The starting design was a 90-residue minibinder that lay against a bacterial ArsR family transcriptional regulator, using its first two helices and the loop between them.

Target: MAKLDEVLICKALGDPNRMEIVKMLSDQEKCGCKLLEKFDITQPTLSHHMKILVDSGLVNDRKEGKWHYYSINTDIMKEFCGFIKTLCNETTGKCCKGKV

Starting binder: SPHEEEQRLLRDFLRAIDEAGEFAKEYNPEDILEEFEEYTYEVLPELSPKNRQKILNKIKSRIKNAKSEKSRNFFIKMKEVYLKVLKEVQ

In silico complex, binder last:
């Protein structure tokens, strides 16, 4: 079972290029060549960004020959969204507010 | 044209050296060198000996002009990787 690592995912998303990459993958799988066309970066730089996203668990890498196809890991993304929701709903003005 | 394509490959390669140096400041340098090695295997066979020497000269310049020991050591390792691939391609 894939383990959710909220900190690692936050670190992976904490880069403008990687955030945009994730946005581009939100609707469908894309090849690395398509991603490279959209960014003013070199191929090894893109490959490094993708390794970070894949290692975080947020992105899947499907290799066919020399081609890499990237997609969002929907199970991990769903769990991460759930985590974010807990941060949004945790403070409701209860008496413990003054402790922090 | 073949000449224009080779010049584009050279330009991209030289730019990748600088990008790798910047990334090594924030990310694991061993992972960056791994990606650089793969890139070098893919591109180096498409470059003339003259342009291969320009790349080596660029890496040597980055070693000489490095502002920190960490940066210098990164480019020294990059040079080692480049020379390894160069030997295998020739």
């Amino acid at each position: 079972m894939a383990k959710l690592d909220e900190v690692l995912i936050c670190k992976a998303l904490g880069d403008p290029n990687r955030m945009e990459i994730v946005k581009m993958l939100s609707d469908q799988e894309k090849c690395g060549c398509k991603l490279l066309e959209k960014f003013d970066i070199t191929q090894p730089t893109l490959s490094h960004h993708m390794k970070i996203l894949v290692d975080s668990g947020l992105v899947n890498d499907r290799k066919e020959g020399k081609w890499h196809y990237y997609s969002i890991n929907t199970d991990i993304m769903k769990e991460f969204c759930g985590f974010i929701k807990t941060l949004c709903n945790e403070t409701t003005g209860k008496c413990c507010k003054g402790k922090v | 044209s073949p000449h224009e394509e080779e010049q584009r490959l050279l330009r991209d390669f030289l730019r990748a050296i600088d990008e790798a140096g910047e990334f090594a400041k924030e990310y694991n340098p061993e992972d960056i060198l791994e990606e650089f090695e793969e890139y070098t295997y893919e591109v180096l066979p498409e470059l003339s000996p003259k342009n291969r020497q320009k790349i080596l000269n660029k890496i040597k310049s980055r070693i000489k002009n490095a502002k920190s020991e960490k940066s210098r050591n990164f480019f020294i390792k990059m040079k080692e990787v480049y020379l390894k691939v160069l030997k295998e391609v020739q």

From the binder's first helix, Arg15, Ala16 and Glu19 met the target loop running from Asp40 to Thr42. The target helix that follows, from Gln43 to Ile52, was covered mainly by the binder's Phe23, Tyr27 and second helix. All structures and binding changes here were computed rather than measured, each outcome reflecting how a structure prediction rated that variant's interface. Each swap was made in the binder, on the best design so far, called the baseline.

The first mutant changed arginine 15 to leucine. The arginine had formed a salt bridge with the target's Asp40, hydrogen-bonded to its backbone and leaned on Thr42. The predicted interaction suffered. The binder could no longer be placed reliably, probably because leucine offers the aspartate neither a charge nor a hydrogen bond.

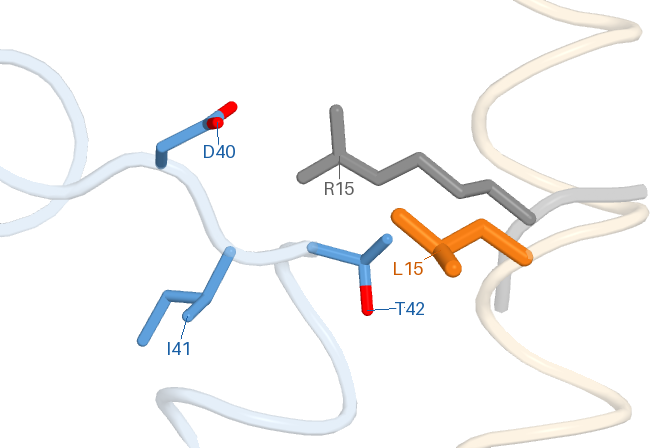
Arginine 15 to leucine, with the old side chain in gray, the new one in orange and the target's Asp40, Ile41 and Thr42 in blue. In every panel, a dashed line is a polar contact in that particular model; the discussion ignores those that don't recur across predictions.

A turn earlier in the helix, aspartate 12, which only grazed the target's Thr42, went to leucine. This swap was expected to leave a weaker binder. No dependable pose emerged, and so slight a contact does not explain the loss.

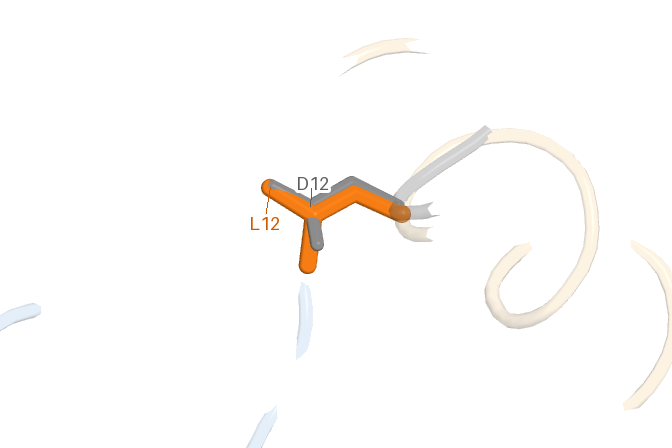
Aspartate 12 to leucine, with the mutant laid onto the earlier design's pose.

On the second helix, glutamate 35, which rested against the target's Ser47, was changed to tyrosine. Modelled in the complex, this mutant seemed a stronger binder, and it became the baseline. The ring reached Pro44, His48 and Lys51 as well as Ser47, suggesting that this face of the target helix suits a less polar partner than a carboxylate.

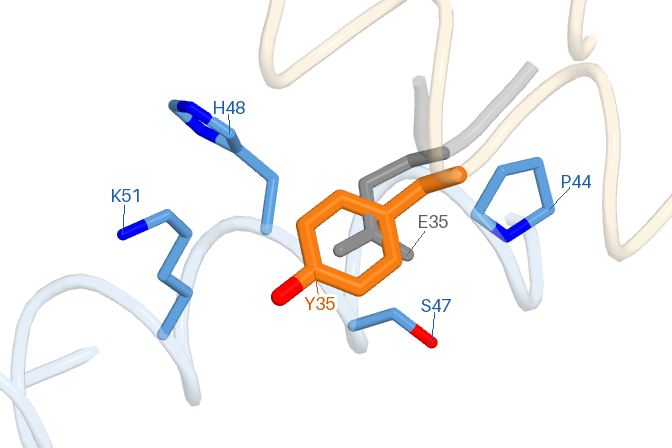
Glutamate 35 to tyrosine, beside the target's Pro44, Ser47, His48 and Lys51.

Next came alanine 16 to threonine, where the first helix pressed a methyl group against the target's Thr42. The computed interaction suffered badly, and no convincing pose was found. The chains probably approach too closely here for a branched side chain, and threonine is also less comfortable in a helix.

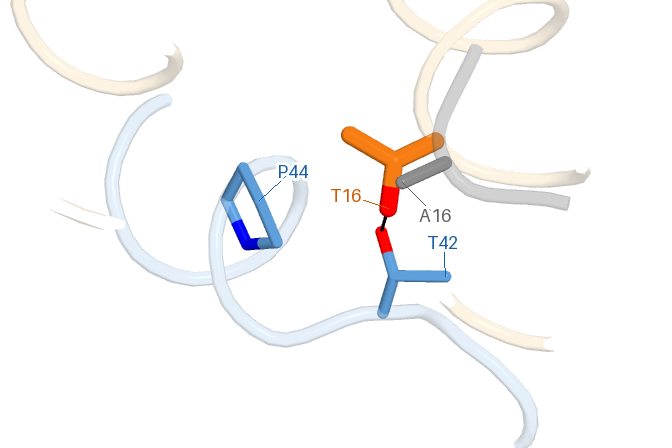
Alanine 16 to threonine, with the target's Thr42 and Pro44.

Farther along that helix, phenylalanine 23 lay across the target's Thr45, His48 and His49. Swapping it to leucine was predicted to strengthen binding, and Leu23 joined Tyr35 in the baseline. Leucine kept Thr45 and His48 but let go of His49. The contacts alone do not explain the gain, though a smaller hydrophobic group may let the helices settle together more easily.

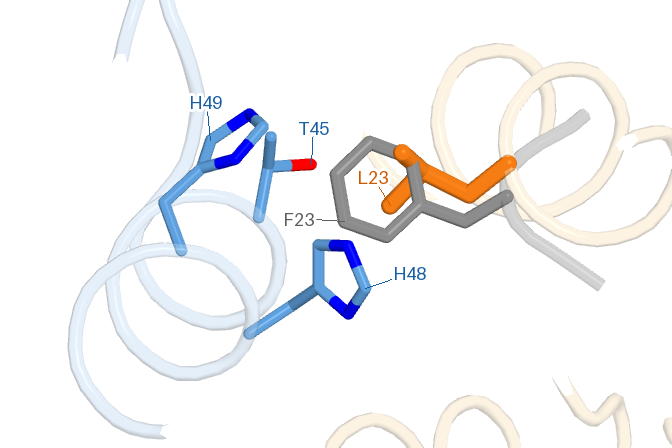
Phenylalanine 23 to leucine, near the target's Thr45, His48 and His49.

Tyrosine 35, whose ring spanned the target's Pro44, Ser47, His48 and Lys51, then went to valine. In the model this looked the stronger binder, so valine was carried forward. It touched only Pro44, so breadth of contact was evidently not the point. Both tyrosine and valine reached that proline, as glutamate had not, and valine may supply the nonpolar contact with less bulk to accommodate.

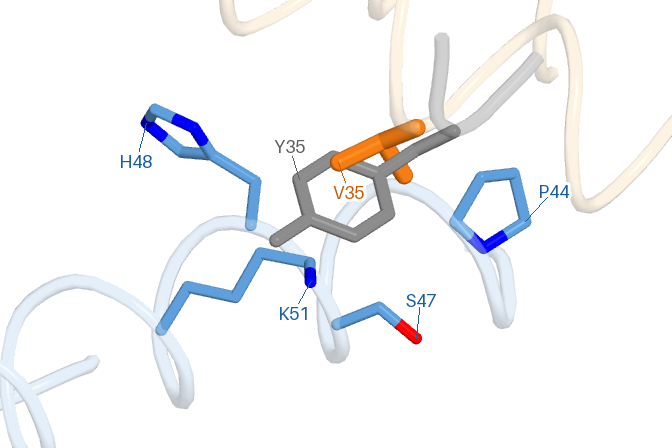
Tyrosine 35 to valine, with the target's Pro44, Ser47, His48 and Lys51.

Leucine 23 to proline replaced the side chain seated against the target's Thr45 and His48. The predicted interaction deteriorated sharply. Proline made no lasting contact, although the binder's Arg15 now packed against the target's Asp40 and Ile41, and its Asp31 against Lys51. Lacking an amide hydrogen, proline probably distorted the first helix as well as removing its hydrophobic contact.

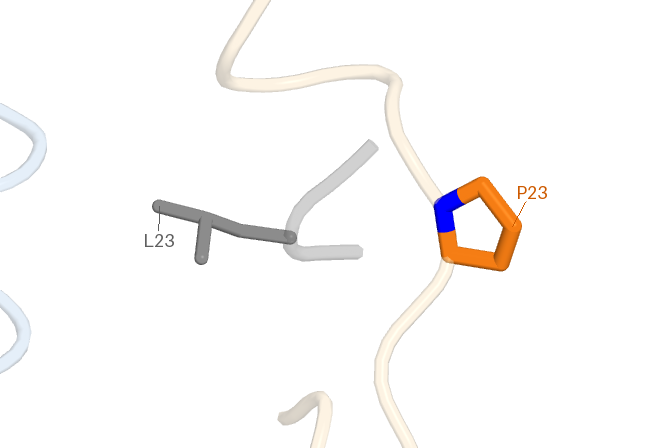
Leucine 23 to proline, with the old binder laid onto the new pose.

In the binder's loop, tyrosine 27 hydrogen-bonded to the target's Arg18 and lay against His48 and Ile52. Changing it to leucine was expected to leave a far weaker binder. Only the His48 contact survived. Leucine has no hydroxyl for Arg18 and apparently lacked the reach for Ile52, so hydrophobicity alone seemed insufficient here.

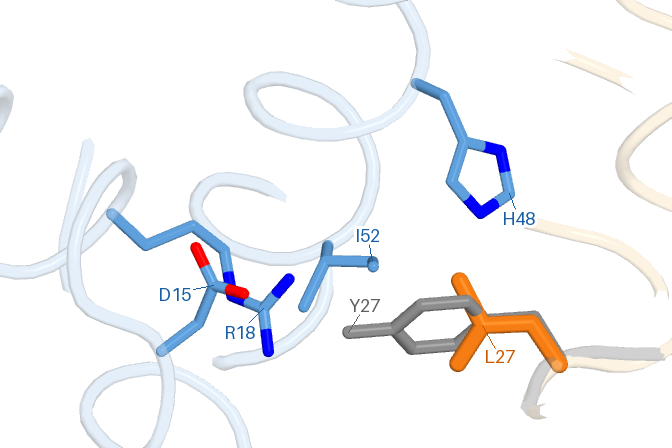
Tyrosine 27 to leucine, among the target's Asp15, Arg18, His48 and Ile52.

Arginine 15, the partner of the target's Asp40 and Thr42, was next changed to lysine. The modelled mutant seemed no different as a binder, and the baseline kept arginine. Lysine lost the backbone hydrogen bond but preserved the salt bridge and the Thr42 contact, while elsewhere the binder's Glu38 paired with the target's Lys51. Taken with the leucine result, this points to positive charge as the main requirement.

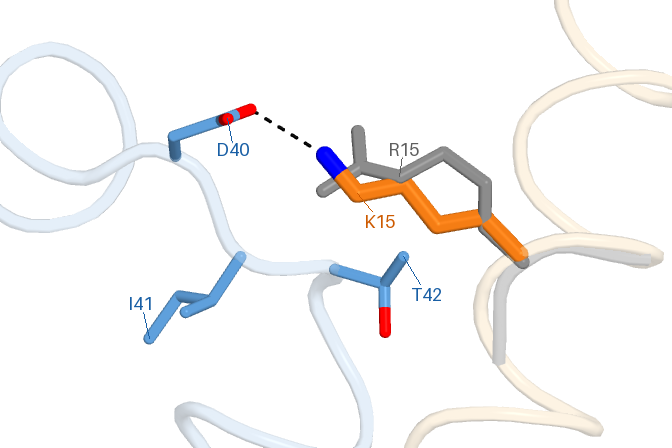
Arginine 15 to lysine, beside the target's Asp40, Ile41 and Thr42.

Isoleucine 32 to arginine altered a second-helix position that, in this baseline, just brushed the target's His48. The computed interaction suffered heavily. Arginine packed against His48 and hydrogen-bonded to it, but the binder's Glu19 lost touch with the target's Ile41. A long, charged side chain may have disturbed the seating of the helices, at a cost the new bond could not repay.

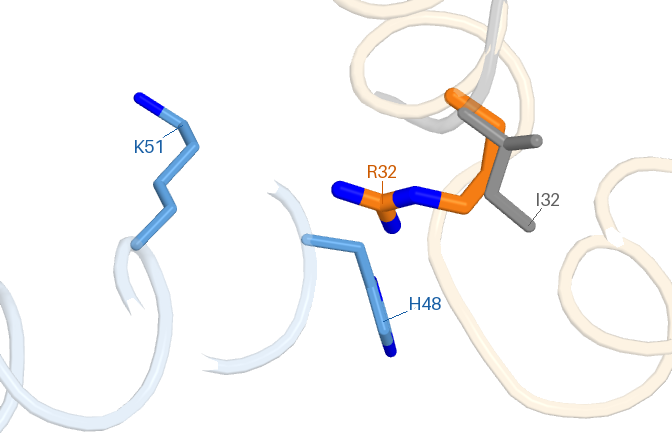
Isoleucine 32 to arginine, with the target's His48 and Lys51.

Arginine 11, on the first helix, had no consistent contact with the target. Swapping it to lysine was predicted to leave about as good a binder, and the baseline stood. Lysine also stayed clear of the target, as one would expect of a conservative change outside the interface.

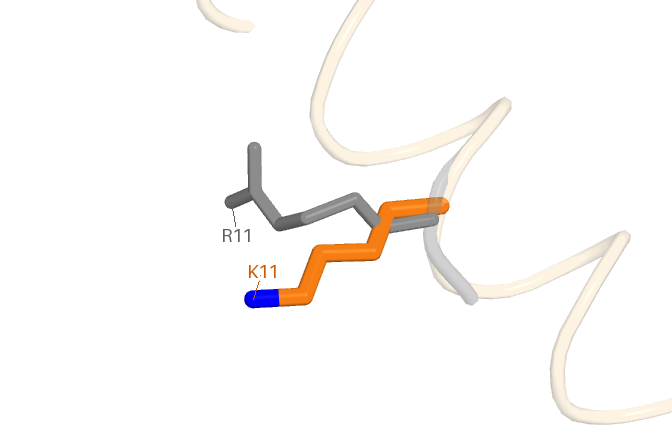
Arginine 11 to lysine, with no target residue near enough to draw.

Valine 35, resting on the target's Pro44, then went to methionine. Modelled with the target, this appeared a weaker binder. The longer side chain reached Ser47 and Lys51 but left Pro44, which supports the idea that covering the proline is what counts at this position.

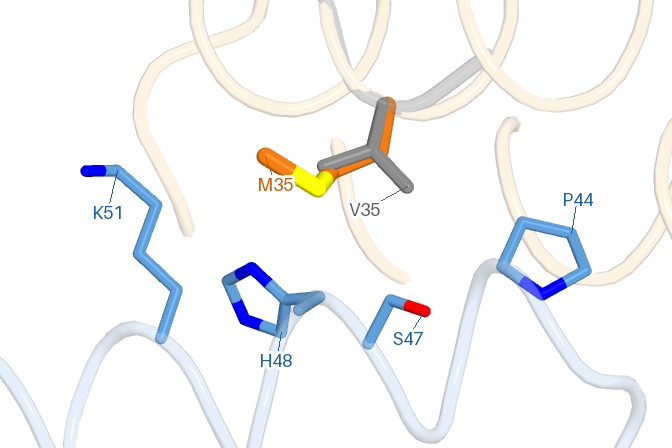
Valine 35 to methionine, near the target's Pro44, Ser47, His48 and Lys51.

The next swap was glutamate 19 to glycine. The glutamate had nestled against the target's Ile41 and Thr42, hydrogen-bonding to the Thr42 backbone and to the hydroxyls of Thr42 and Thr45. The predicted interaction was greatly weakened, and the binder's position became uncertain. Glycine removes the carboxylate that made those bonds and may also loosen the helix.

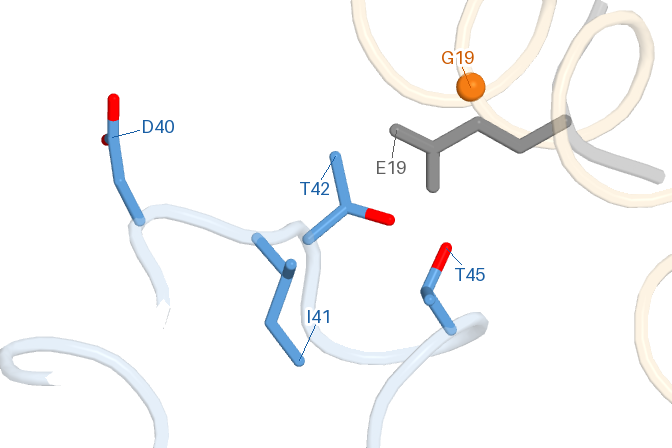
Glutamate 19 to glycine, with the target's Asp40, Ile41, Thr42 and Thr45.

The binder's proline 45, in a part of the second helix that did not engage the target, was changed to glutamate. Binding was expected to stay much the same, and the swap was not kept. Glutamate found no partner either, and any effect on the helix apparently mattered little to the interface.

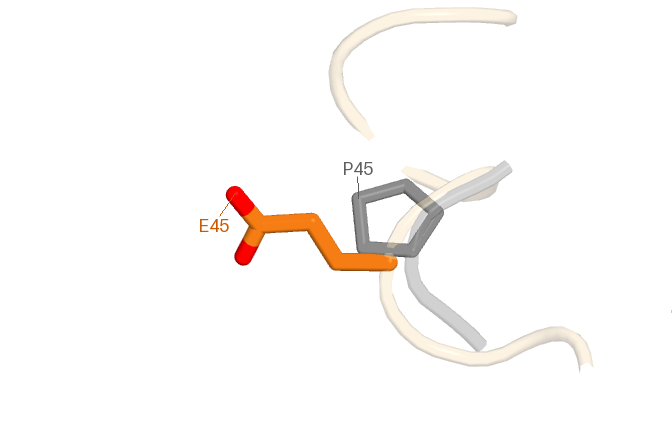
Proline 45 to glutamate, with no target residue close enough to show.

Alanine 20 to leucine changed a first-helix residue that made no regular contact with the target. In the modelled complex this seemed a stronger binder, and it became the baseline. Leucine reached the target's Pro44, the binder's Val35 gained contacts with Ser47 and His48, and its Glu38 formed a salt bridge with Lys51. The larger side chain probably filled a gap beside the proline and helped both helices seat.

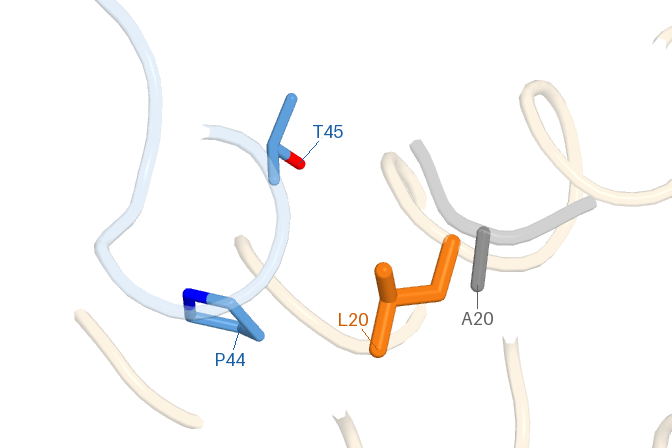
Alanine 20 to leucine, beside the target's Pro44 and Thr45.

Glutamate 19, still bonded to the target's Thr42 and Thr45 and touching Ile41, was changed to tyrosine. The computed interaction suffered severely. Tyrosine lay along Asp40, Ile41 and Thr42 and hydrogen-bonded to the side chain and backbone of Asp40, but the threonine bonds were gone. The binder's Glu26 also came close to the target's like-charged Asp15. As with glycine, losing the carboxylate's hydrogen bonds was the likeliest cause.

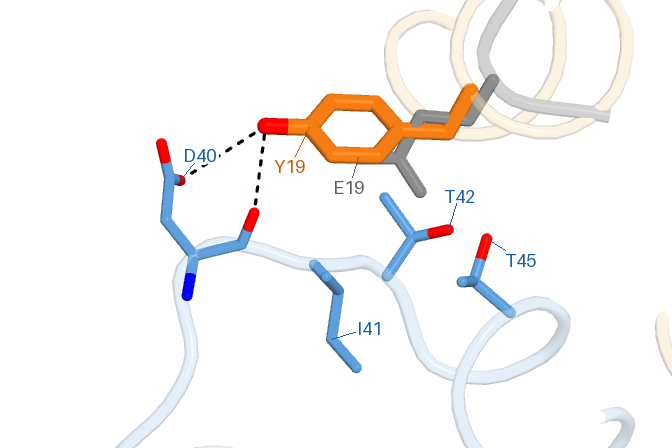
Glutamate 19 to tyrosine, with the target's Asp40, Ile41, Thr42 and Thr45.

The best design overall therefore carried alanine 20 to leucine, phenylalanine 23 to leucine and glutamate 35 to valine. Its interface was confidently predicted and ranked far above that of the start.

Final binder: SPHEEEQRLLRDFLRAIDELGELAKEYNPEDILEVFEEYTYEVLPELSPKNRQKILNKIKSRIKNAKSEKSRNFFIKMKEVYLKVLKEVQ

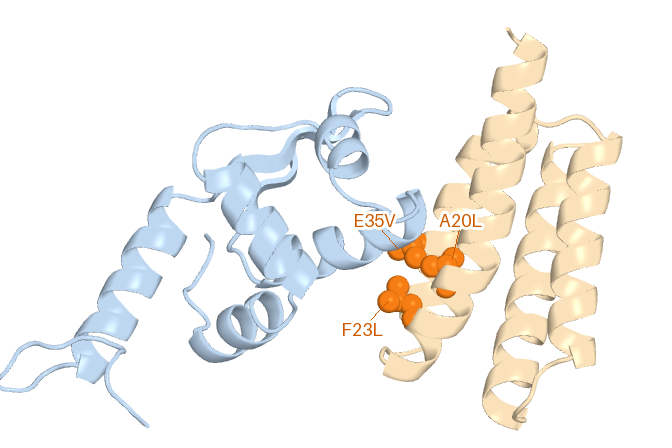
The whole final complex, with the target in pale blue, the binder in pale orange and the side chains that differ from the start as orange spheres.

Against this target, the predictions favored a hydrophobic center flanked by specific polar contacts. At one end they called for a positive charge at binder position 15, facing the target's Asp40, and for glutamate at 19, bonding to Thr42 and Thr45. At the other they favored tyrosine at 27, reaching Arg18, His48 and Ile52. In between they preferred a small alanine at 16, leucine at 20 and valine at 35 around the target's Pro44, and leucine at 23 against Thr45 and His48. Binder glutamates 34 and 38 paired with the target's Lys51 in the final model, though neither was tested by a swap.

The predictions argued against threonine at 16, proline at 23, arginine in place of Ile32 and side chains at 35 that miss Pro44. They also disfavored trading any of the polar anchors for a nonpolar group and, for unclear reasons, leucine in place of Asp12. Added contacts were no guarantee of better predicted binding, particularly when they came at the expense of existing ones.